# Antibody Fv variants against a Lactobacillales HTH hxlR-type domain-containing protein

The target was an HTH hxlR-type domain-containing protein from Lactobacillales: MEKERCLRELALPLLGKWSIFIVLTLSEEEMYFAQLEREIGMISRKMLSQTLNDLIEIHIVYKKGESSTGQKTYYGLTPLGKSLLPHVYGLKNWMIANEEFLRKK

The starting Fv, numbered sequentially along its heavy (H:) and light (L:) chains, was: VH: EVQLVQSGAEVKKPGSSVKVSCKASGGTEYVPAISWVRQAPGQGLEWMGVIIIFFDTTNYAQKFQGRVTITADESTSTAYMELSSLRSEDTAVYYCARSLFRELRIHSWGQGTLVTVSS VL: NFMLTQPHSVSESPGKTVTISCTRSSGSIDDNPVQWYQQRPGSAPTTVIYENDRRPSGVPDRFSGSIDSSSNSASLTISGLKTEDEADYYCQSLDSSLKAAVFGGGTKLTVL

A model of the two together, with the target as the first chain:
Amino acid sequence: MEKERCLRELALPLLGKWSIFIVLTLSEEEMYFAQLEREIGMISRKMLSQTLNDLIEIHIVYKKGESSTGQKTYYGLTPLGKSLLPHVYGLKNWMIANEEFLRKK
Amino acid sequence: EVQLVQSGAEVKKPGSSVKVSCKASGGTEYVPAISWVRQAPGQGLEWMGVIIIFFDTTNYAQKFQGRVTITADESTSTAYMELSSLRSEDTAVYYCARSLFRELRIHSWGQGTLVTVSS
Amino acid sequence: NFMLTQPHSVSESPGKTVTISCTRSSGSIDDNPVQWYQQRPGSAPTTVIYENDRRPSGVPDRFSGSIDSSSNSASLTISGLKTEDEADYYCQSLDSSLKAAVFGGGTKLTVL
Repeated sequence: MEKERCLRELALPLLGKWSIFIVLTLSEEEMYFAQLEREIGMISRKMLSQTLNDLIEIHIVYKKGESSTGQKTYYGLTPLGKSLLPHVYGLKNWMIANEEFLRKK
Repeated sequence: EVQLVQSGAEVKKPGSSVKVSCKASGGTEYVPAISWVRQAPGQGLEWMGVIIIFFDTTNYAQKFQGRVTITADESTSTAYMELSSLRSEDTAVYYCARSLFRELRIHSWGQGTLVTVSS
Repeated sequence: NFMLTQPHSVSESPGKTVTISCTRSSGSIDDNPVQWYQQRPGSAPTTVIYENDRRPSGVPDRFSGSIDSSSNSASLTISGLKTEDEADYYCQSLDSSLKAAVFGGGTKLTVL
């Protein structure tokens, strides 16, 4: 029960609509919020902020800078976040291998 | 830290094709996109197109539409640019470059590949 | 689509300051961030400014970038000029409608 609840709590931030796109986008370098918004595209600022906070809570993303003073704040992948990238590519490869079944109507 | 190493110089005849390779090393899973940019002798930089690695999607500059094909092989961490129907004005140094998904900002450049088109 | 116009050449003495302009022909310079690349003779370009005013690690702080919305332009400023700064400089931005990178024509900087 507690082990299952803990795993579910960890999984929810990674299962958001934009979570994987944010991880892929930050894979090259740190980015400002506005830069992320432009790079992902079609994401609301509310959704971007919520998803970033969720990923920070599970230590996949870090936040640097002081937003309370109007200074630019930027986000990046932690070493743990970078270690997720091979698994993101693994999921992509699995989806390609099963594309026929996944596209079935 | 990701380095882009390109294939060697080529001499081609008009009407032929060239395929330049660009191998990413030192963390290829972190390269979201590869752009191709060329520079004719004494001239400026000219963007040719991009491949978004994760989605295997491409976008080409209108000037090169129909003549350029950009591909990637993730298993070898290598991108390719093929330019067909070569003419003498295609003589240039061809660069691959790590770029962002949509802003096409370039992080780093390959060393360049000289392609000479002459009879 | 738009063009980015740079002066063909600029020159200045060692120790002085130079500013290279990059003017956008249509639409707003504020629509997309501007990058600056340095290319020394015989070498591949390298990034000296990205996101209008940020420096990559290893680029000296005497390189700076700025945006002037009123003149619809970006600027690269190099202070304390050194002979090693002699190079071609290109600005670059995105054309969102074409999803294409647009380069300026380039500026040859001569350090006398």

Every structure and binding effect described here was predicted by computation rather than measured.

## 1. H:F54I

Judged against the starting sequence, the H:F54I candidate had a looser predicted hold on the target. The mutation replaced an aromatic ring in CDR-H2 with a smaller, branched side chain. Neither Fv could be placed reliably on the target, so contacts could not explain the loss. The start remained the parent sequence.

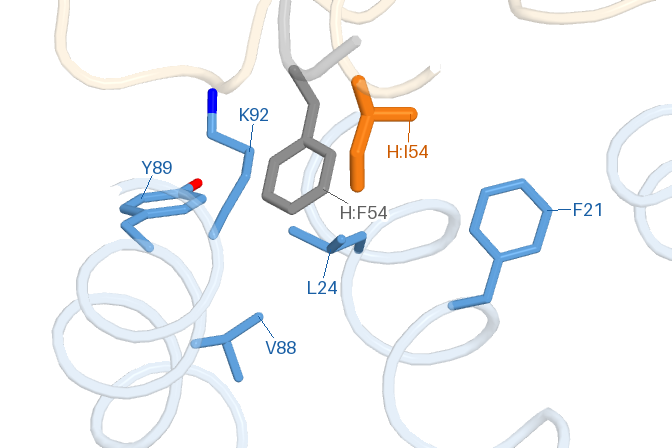
H:F54I is shown with the old side chain in gray, the new one in orange, and target Phe21, Leu24, Val88, Tyr89 and Lys92 in blue. Here and below, any dashes link polar atoms that lie close in one sampled model; the discussion ignores those that don't recur across predictions.

## 2. H:L100F + L:D53A + L:R54F

With H:L100F + L:D53A + L:R54F, predicted binding got worse. The candidate enlarged a hydrophobic residue in CDR-H3 and made two charged CDR-L2 positions nonpolar. Its binding mode was uncertain, no single mutation could be blamed, and all three were dropped.

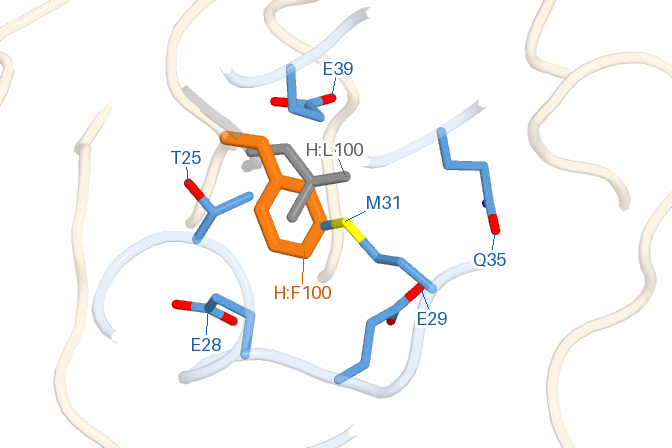
H:L100F is shown with target Thr25, Glu28, Met31 and Glu39.

## 3. H:F54D

Set against H:F54D, the parent sequence was predicted to be the better binder and was retained. Again there was no dependable pose to interpret. Since both isoleucine and the short, charged aspartate fell short, this position seemed to prefer a large aromatic side chain.

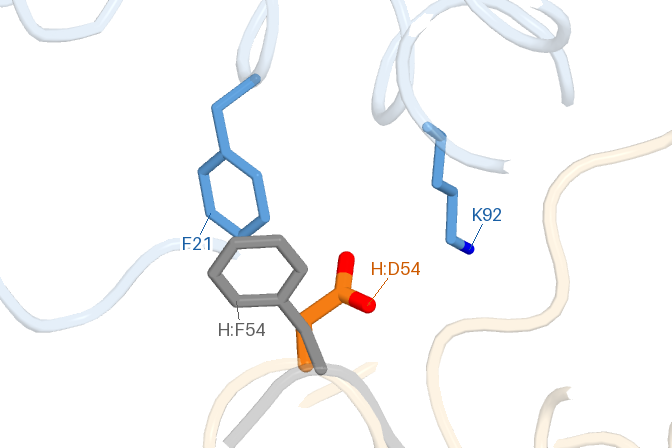
H:F54D is shown with target Phe21 and Lys92, with the old binder laid onto the new pose.

## 4. H:V31I + H:P32I + H:F101I

Given H:V31I + H:P32I + H:F101I, the Fv was expected to bind less well. Isoleucine replaced a valine and a rigid proline in CDR-H1 and an aromatic residue in CDR-H3. The complex remained too poorly defined to suggest a cause, and the candidate was discarded.

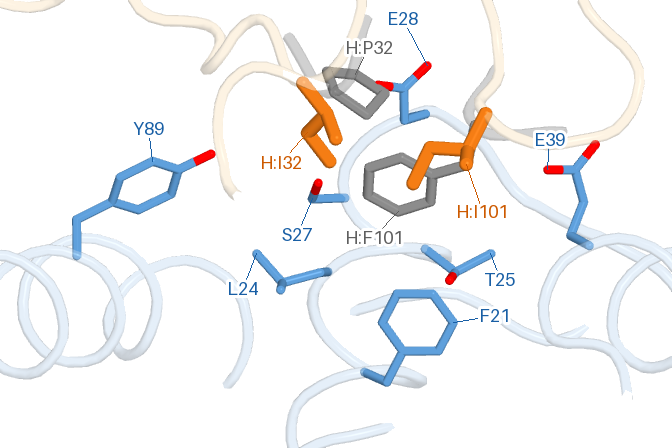
H:P32I + H:F101I is shown with target Leu24, Thr25, Glu28 and Glu39.

## 5. L:E51T

Compared with the parent sequence, L:E51T had a weaker modelled grip and was not kept. Threonine shortened this CDR-L2 side chain and removed its negative charge. The carboxylate may have been useful, although neither model was certain enough to identify a partner for it.

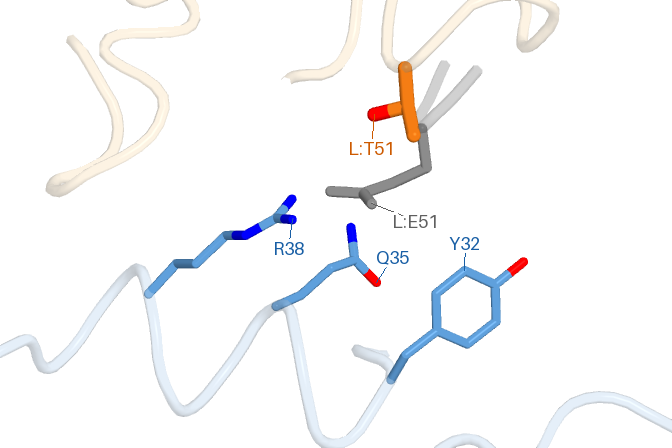
L:E51T is shown with target Tyr32, Gln35 and Arg38.

## 6. H:H107K

When it came to H:H107K, predicted binding got better. The Fv now adopted a well-defined pose, in which H:Lys107 of CDR-H3 formed salt bridges with target Glu28 and Glu29 and a hydrogen bond to the Glu28 backbone.

Lysine reaches farther than histidine and is more consistently charged, which probably suited this acidic junction of helix and loop. Because the mutation came alone, the gain could be assigned to it. This candidate became the parent sequence.

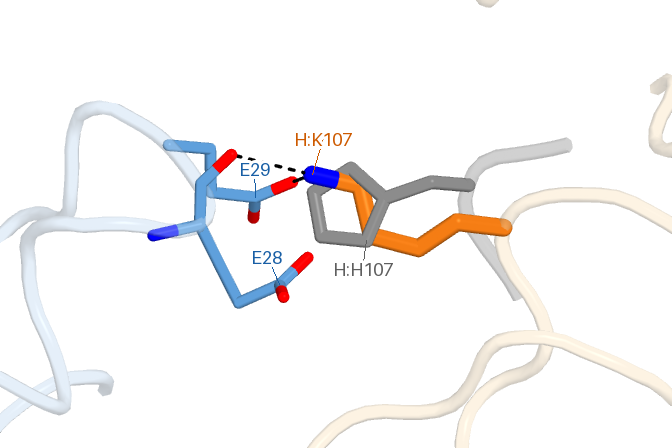
H:H107K is shown with target Glu28 and Glu29.

## 7. H:F55L + H:R102D

Against H:F55L + H:R102D, the parent sequence remained by far the better predicted binder. In the parent, H:Phe55 rested against target Phe21, while H:Arg102 lay along target Glu39 and Ile40 and hydrogen-bonded to their backbone. The candidate had no reliable pose. Aspartate may have been repelled by target Glu39, and leucine may have covered target Phe21 less well, but these effects could not be separated.

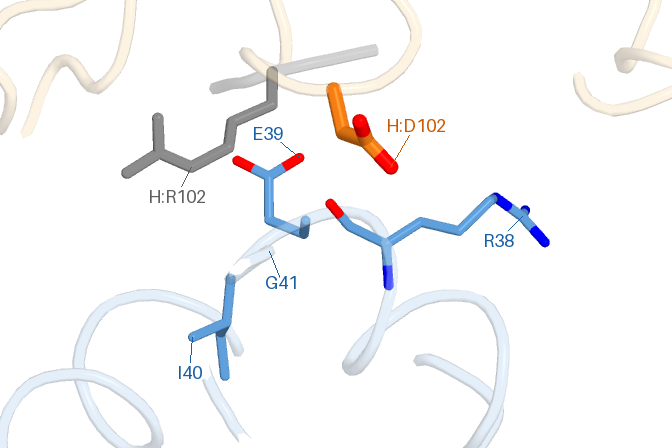
H:R102D is shown with target Arg38, Glu39, Ile40 and Gly41.

## 8. H:Y30N + H:E103Y

An Fv carrying H:Y30N + H:E103Y was expected to bind far worse. H:Tyr30 had contacted target Tyr89, and H:Glu103 had formed a salt bridge with target Arg38, despite lying near the like-charged Glu39. The mutations left the pose unresolved. Loss of the aromatic contact or excess bulk in CDR-H3 could have been responsible, and neither mutation was kept.

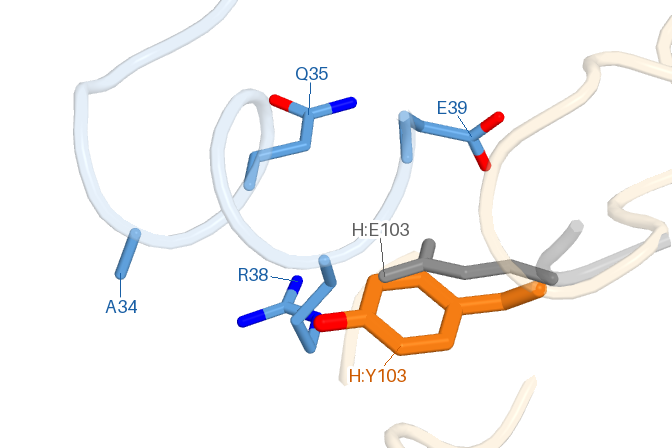
H:E103Y is shown with target Gln35, Arg38 and Glu39, with the candidate laid onto the earlier design's pose.

## 9. H:Y30P + H:R102P

Relative to the parent sequence, H:Y30P + H:R102P had a much looser computed hold and was rejected. It removed the ring that met target Tyr89 and the arginine that engaged target Glu39 and Ile40, and no trustworthy pose remained. Proline restricts the backbone and lacks an amide hydrogen, so it may also have distorted either loop.

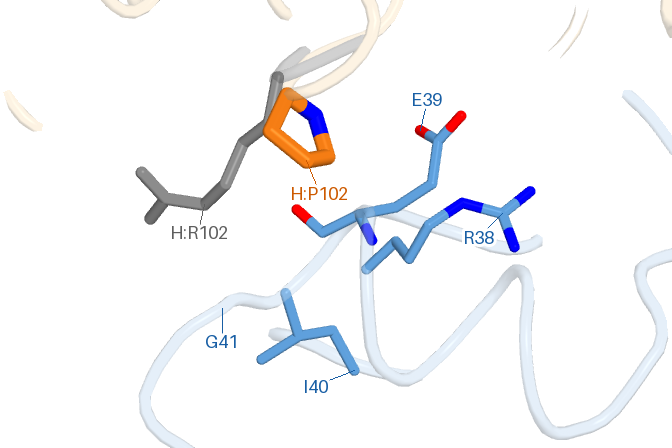
H:R102P is shown with target Arg38, Glu39, Ile40 and Gly41.

## 10. H:V31Y + H:I53Q + L:E51D

With H:V31Y + H:I53Q + L:E51D, predicted binding stayed about where it was. H:Val31 and H:Ile53 had only grazed target Glu28 and Lys92, respectively, and their replacements made no lasting contact. L:Glu51 had hydrogen-bonded to target Tyr32 and paired with target Arg38, whereas the shorter aspartate hydrogen-bonded to target Gln35.

The pose also shifted, with H:Phe54 exchanging target Val88 and Tyr89 for Phe21. New contacts may have offset those lost. The parent sequence was unchanged.

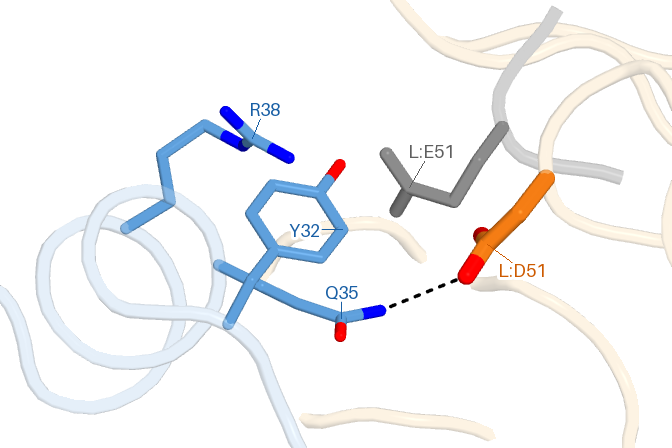
L:E51D is shown with target Tyr32, Gln35 and Arg38.

## 11. H:F101M + H:E103S

Once H:F101M + H:E103S was introduced, the parent sequence was outperformed in predicted binding. H:Met101 kept the phenylalanine's contact with target Leu24, but not those with Thr25 and Glu39. H:Ser103 gave up the salt bridge to target Arg38 and hydrogen-bonded to Glu39. Nearby, H:Arg102 reached target Gly41 but lost its hydrogen bonds to the Glu39 and Ile40 backbone.

Replacing an acid beside target Glu39 with a small, neutral donor plausibly outweighed these losses, although serine was never tested alone. Both mutations were carried forward.

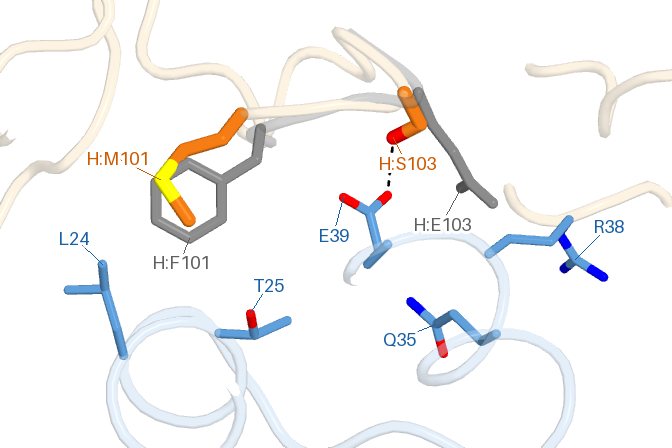
H:F101M + H:E103S is shown with target Leu24, Thr25, Arg38 and Glu39.

## 12. H:S103Y + L:Y50N + L:R54W

Given H:S103Y + L:Y50N + L:R54W, the Fv was predicted to bind far worse. Previously, H:Ser103 and L:Arg54 had hydrogen-bonded to target Glu39 and Tyr74, respectively, and the framework residue L:Tyr50 had brushed target Glu29. The candidate could not be placed with confidence and was dropped. It shared H:Tyr103 with candidate 8, hinting that a bulky ring fitted poorly there, though both carried other mutations.

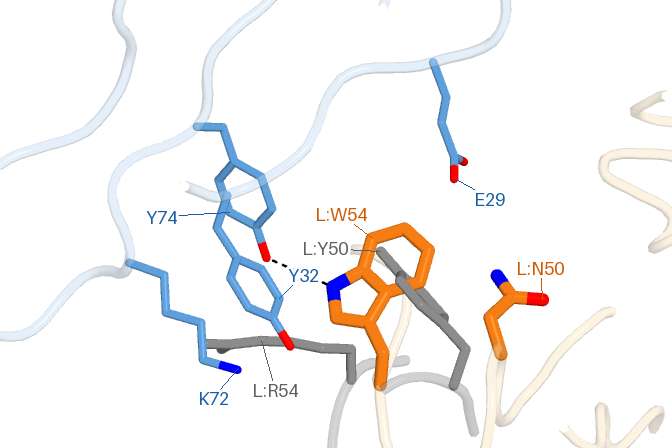
L:R54W + L:Y50N is shown with target Glu29, Tyr32, Lys72 and Tyr74.

## 13. H:L100T

Judged against the parent sequence, H:L100T had a looser predicted hold. Like leucine, threonine lay against target Glu28 and Glu39, and it added a hydrogen bond to the latter. That bond perhaps failed to repay the cost of shrinking the side chain and removing a hydroxyl from water. Even glutamates offer methylene groups for a nonpolar neighbor to cover. Leucine was retained.

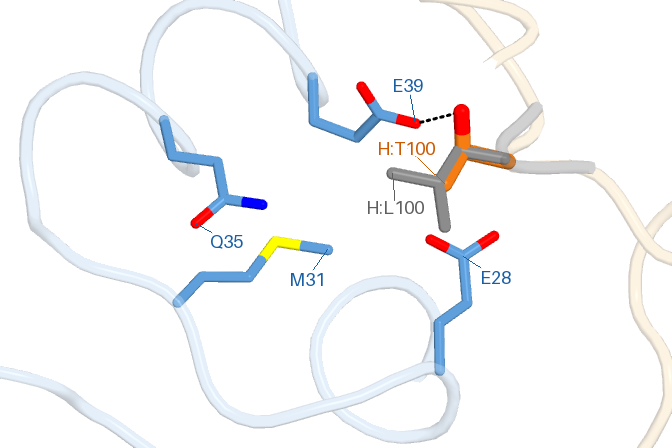
H:L100T is shown with target Glu28, Met31, Gln35 and Glu39.

## 14. H:P32L + H:S99V + L:R54E

In the case of H:P32L + H:S99V + L:R54E, predicted binding improved greatly. H:Leu32 preserved proline's contact with target Glu28 and extended to the hydrophobic Leu24, which H:Met101 no longer touched. H:Val99, like the serine before it, only skimmed target Glu28.

In CDR-L2, L:Arg54 had held a positive charge near target Lys72. Glutamate formed a salt bridge instead and still hydrogen-bonded to target Tyr74, while L:Asp53 also paired with target Lys72. Better nonpolar packing and relief of repulsion could both have contributed. All three mutations entered the parent sequence.

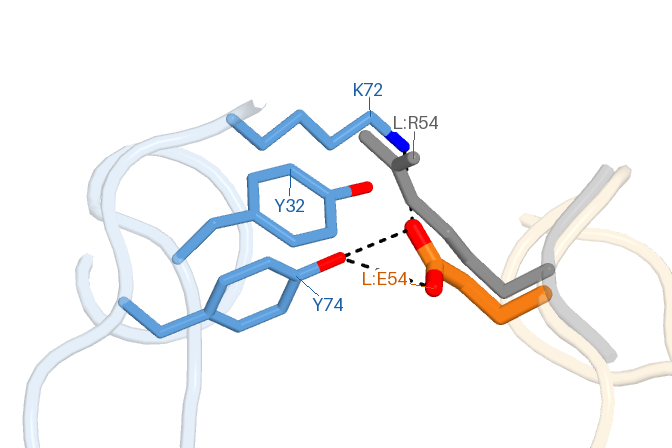
L:R54E is shown with target Tyr32, Lys72 and Tyr74.

## 15. L:E54M

With L:E54M in place, the parent sequence was roughly matched in predicted binding. Methionine made only glancing contact with target Lys72 and Tyr74, losing the salt bridge and hydrogen bond. Those bonds therefore seemed to add little, suggesting that candidate 14 owed more to removing arginine or to its heavy-chain mutations. Glutamate was kept.

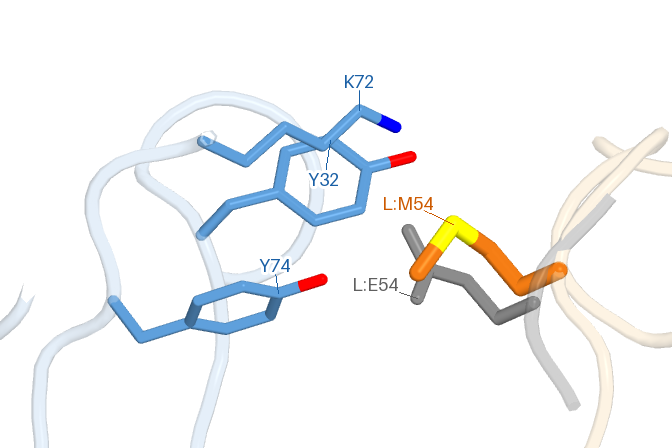
L:E54M is shown with target Tyr32, Lys72 and Tyr74.

## 16. H:L32Y + H:F54M

On receiving H:L32Y + H:F54M, the Fv was expected to bind much less well. H:Tyr32 retained leucine's contacts and added hydrogen bonds to target Ser27 and Tyr89. However, H:Phe54 had nestled among target Leu24, Val88, Tyr89 and Lys92, whereas methionine reached only Leu24 and Lys92.

A cost for losing this ring agreed with candidates 1 and 3, although the bulkier tyrosine might also have been unfavorable. Neither mutation was adopted.

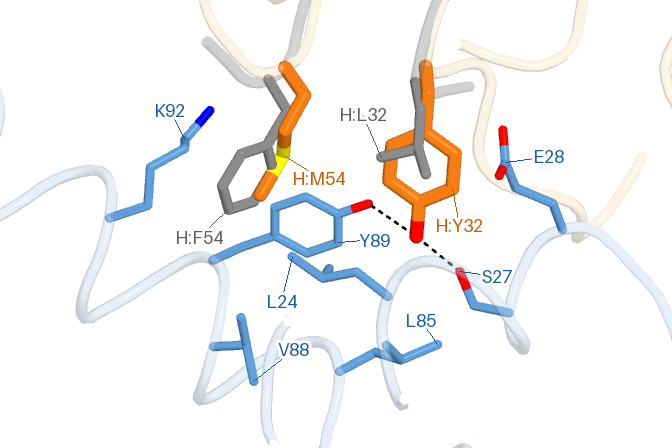
H:L32Y + H:F54M is shown with target Leu24, Ser27, Val88, Tyr89 and Lys92.

## 17. H:L100V + H:R102M + H:K107S

Beside the parent sequence, H:L100V + H:R102M + H:K107S had a far weaker modelled grip. H:Val100 still met target Glu39 but fell short of Glu28 and Met31. H:Met102 lost the hydrogen bond to the target Arg38 backbone and the contact with Gly41. H:Ser107 found no stable partner in place of target Glu28 and Glu29. Stripping positive charge from a loop facing acidic residues probably contributed, and the candidate was discarded.

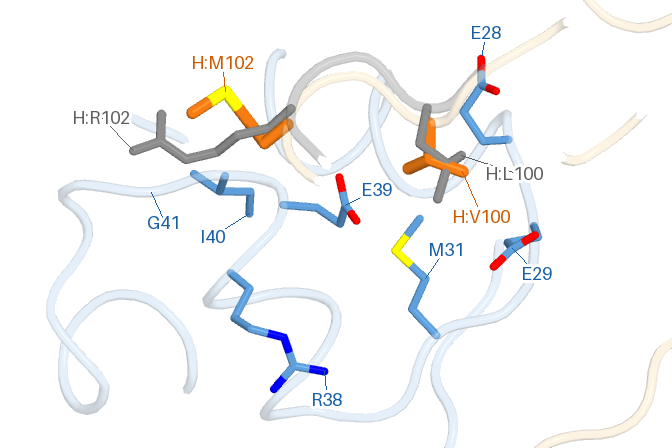
H:L100V + H:R102M is shown with target Glu28, Met31, Arg38, Glu39 and Gly41.

## 18. H:L32P + H:L100I + H:M101F

With H:L32P + H:L100I + H:M101F, predicted binding got far worse. H:Pro32 lost target Leu24, H:Ile100 lost target Met31, and H:Phe101 contacted target Leu24 where methionine had met Phe21. The hydrogen bond from H:Arg102 to the target Arg38 backbone also disappeared. The reach of the two leucines may have mattered, but no mutation was isolated. The parent sequence stood.

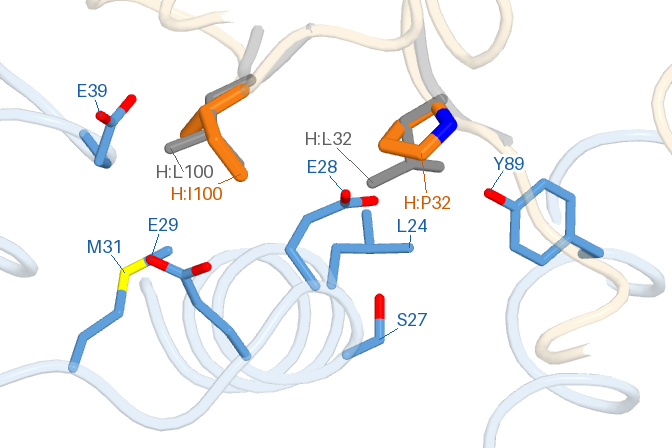
H:L100I + H:L32P is shown with target Leu24, Glu28, Met31 and Glu39.

## The final design and what the predictions favored

Candidate 14 was the best overall, with a confidently modelled interface and far better predicted binding than the start. It carried H:P32L + H:S99V + H:F101M + H:E103S + H:H107K + L:R54E.

Its sequence was: VH: EVQLVQSGAEVKKPGSSVKVSCKASGGTEYVLAISWVRQAPGQGLEWMGVIIIFFDTTNYAQKFQGRVTITADESTSTAYMELSSLRSEDTAVYYCARVLMRSLRIKSWGQGTLVTVSS VL: NFMLTQPHSVSESPGKTVTISCTRSSGSIDDNPVQWYQQRPGSAPTTVIYENDERPSGVPDRFSGSIDSSSNSASLTISGLKTEDEADYYCQSLDSSLKAAVFGGGTKLTVL

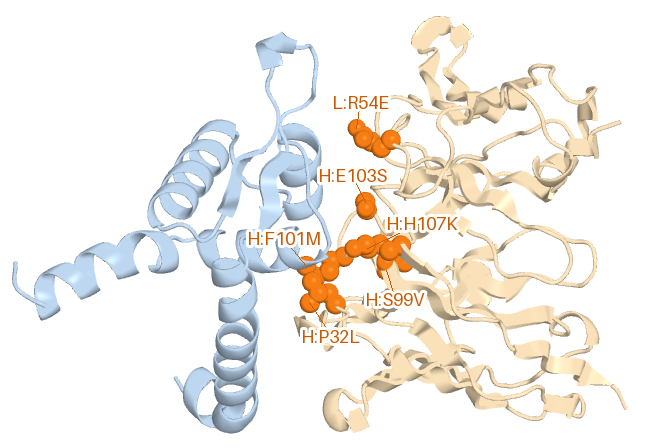
The final complex is shown with the target in pale blue, the binder in pale orange and the side chains that differ from the start as orange spheres.

The predictions favored positive charge opposite target Glu28 and Glu29. H:Lys107 had the most direct support, and H:Arg98 and H:Arg105 joined the same acidic patch. Around target Glu39, the preferred combination was nonpolar H:Leu100, long, basic H:Arg102 and small, neutral H:Ser103.

The target's hydrophobic helical surface was best served by aromatic and aliphatic side chains. H:Phe54 covered target Leu24, Val88 and Tyr89, supported by H:Leu32 on Leu24 and H:Tyr30 on Leu85 and Tyr89, while H:Phe55 and H:Met101 met target Phe21. In the light chain, L:Glu51 and L:Asp53 supplied acidic partners for target Arg38 and Lys72, respectively, and L:Glu54 and L:Met54 served about equally well.

Single mutations argued against replacing H:Phe54 with smaller, nonaromatic residues, or H:Leu100 or L:Glu51 with threonine. Combined mutations argued, less directly, against removing H:Arg102, putting tyrosine in place of H:Ser103, or leaving like charges beside target Glu39 and Lys72. Overall, the predictions favored matched charge and well-fitted nonpolar side chains over simply adding hydrogen bonds.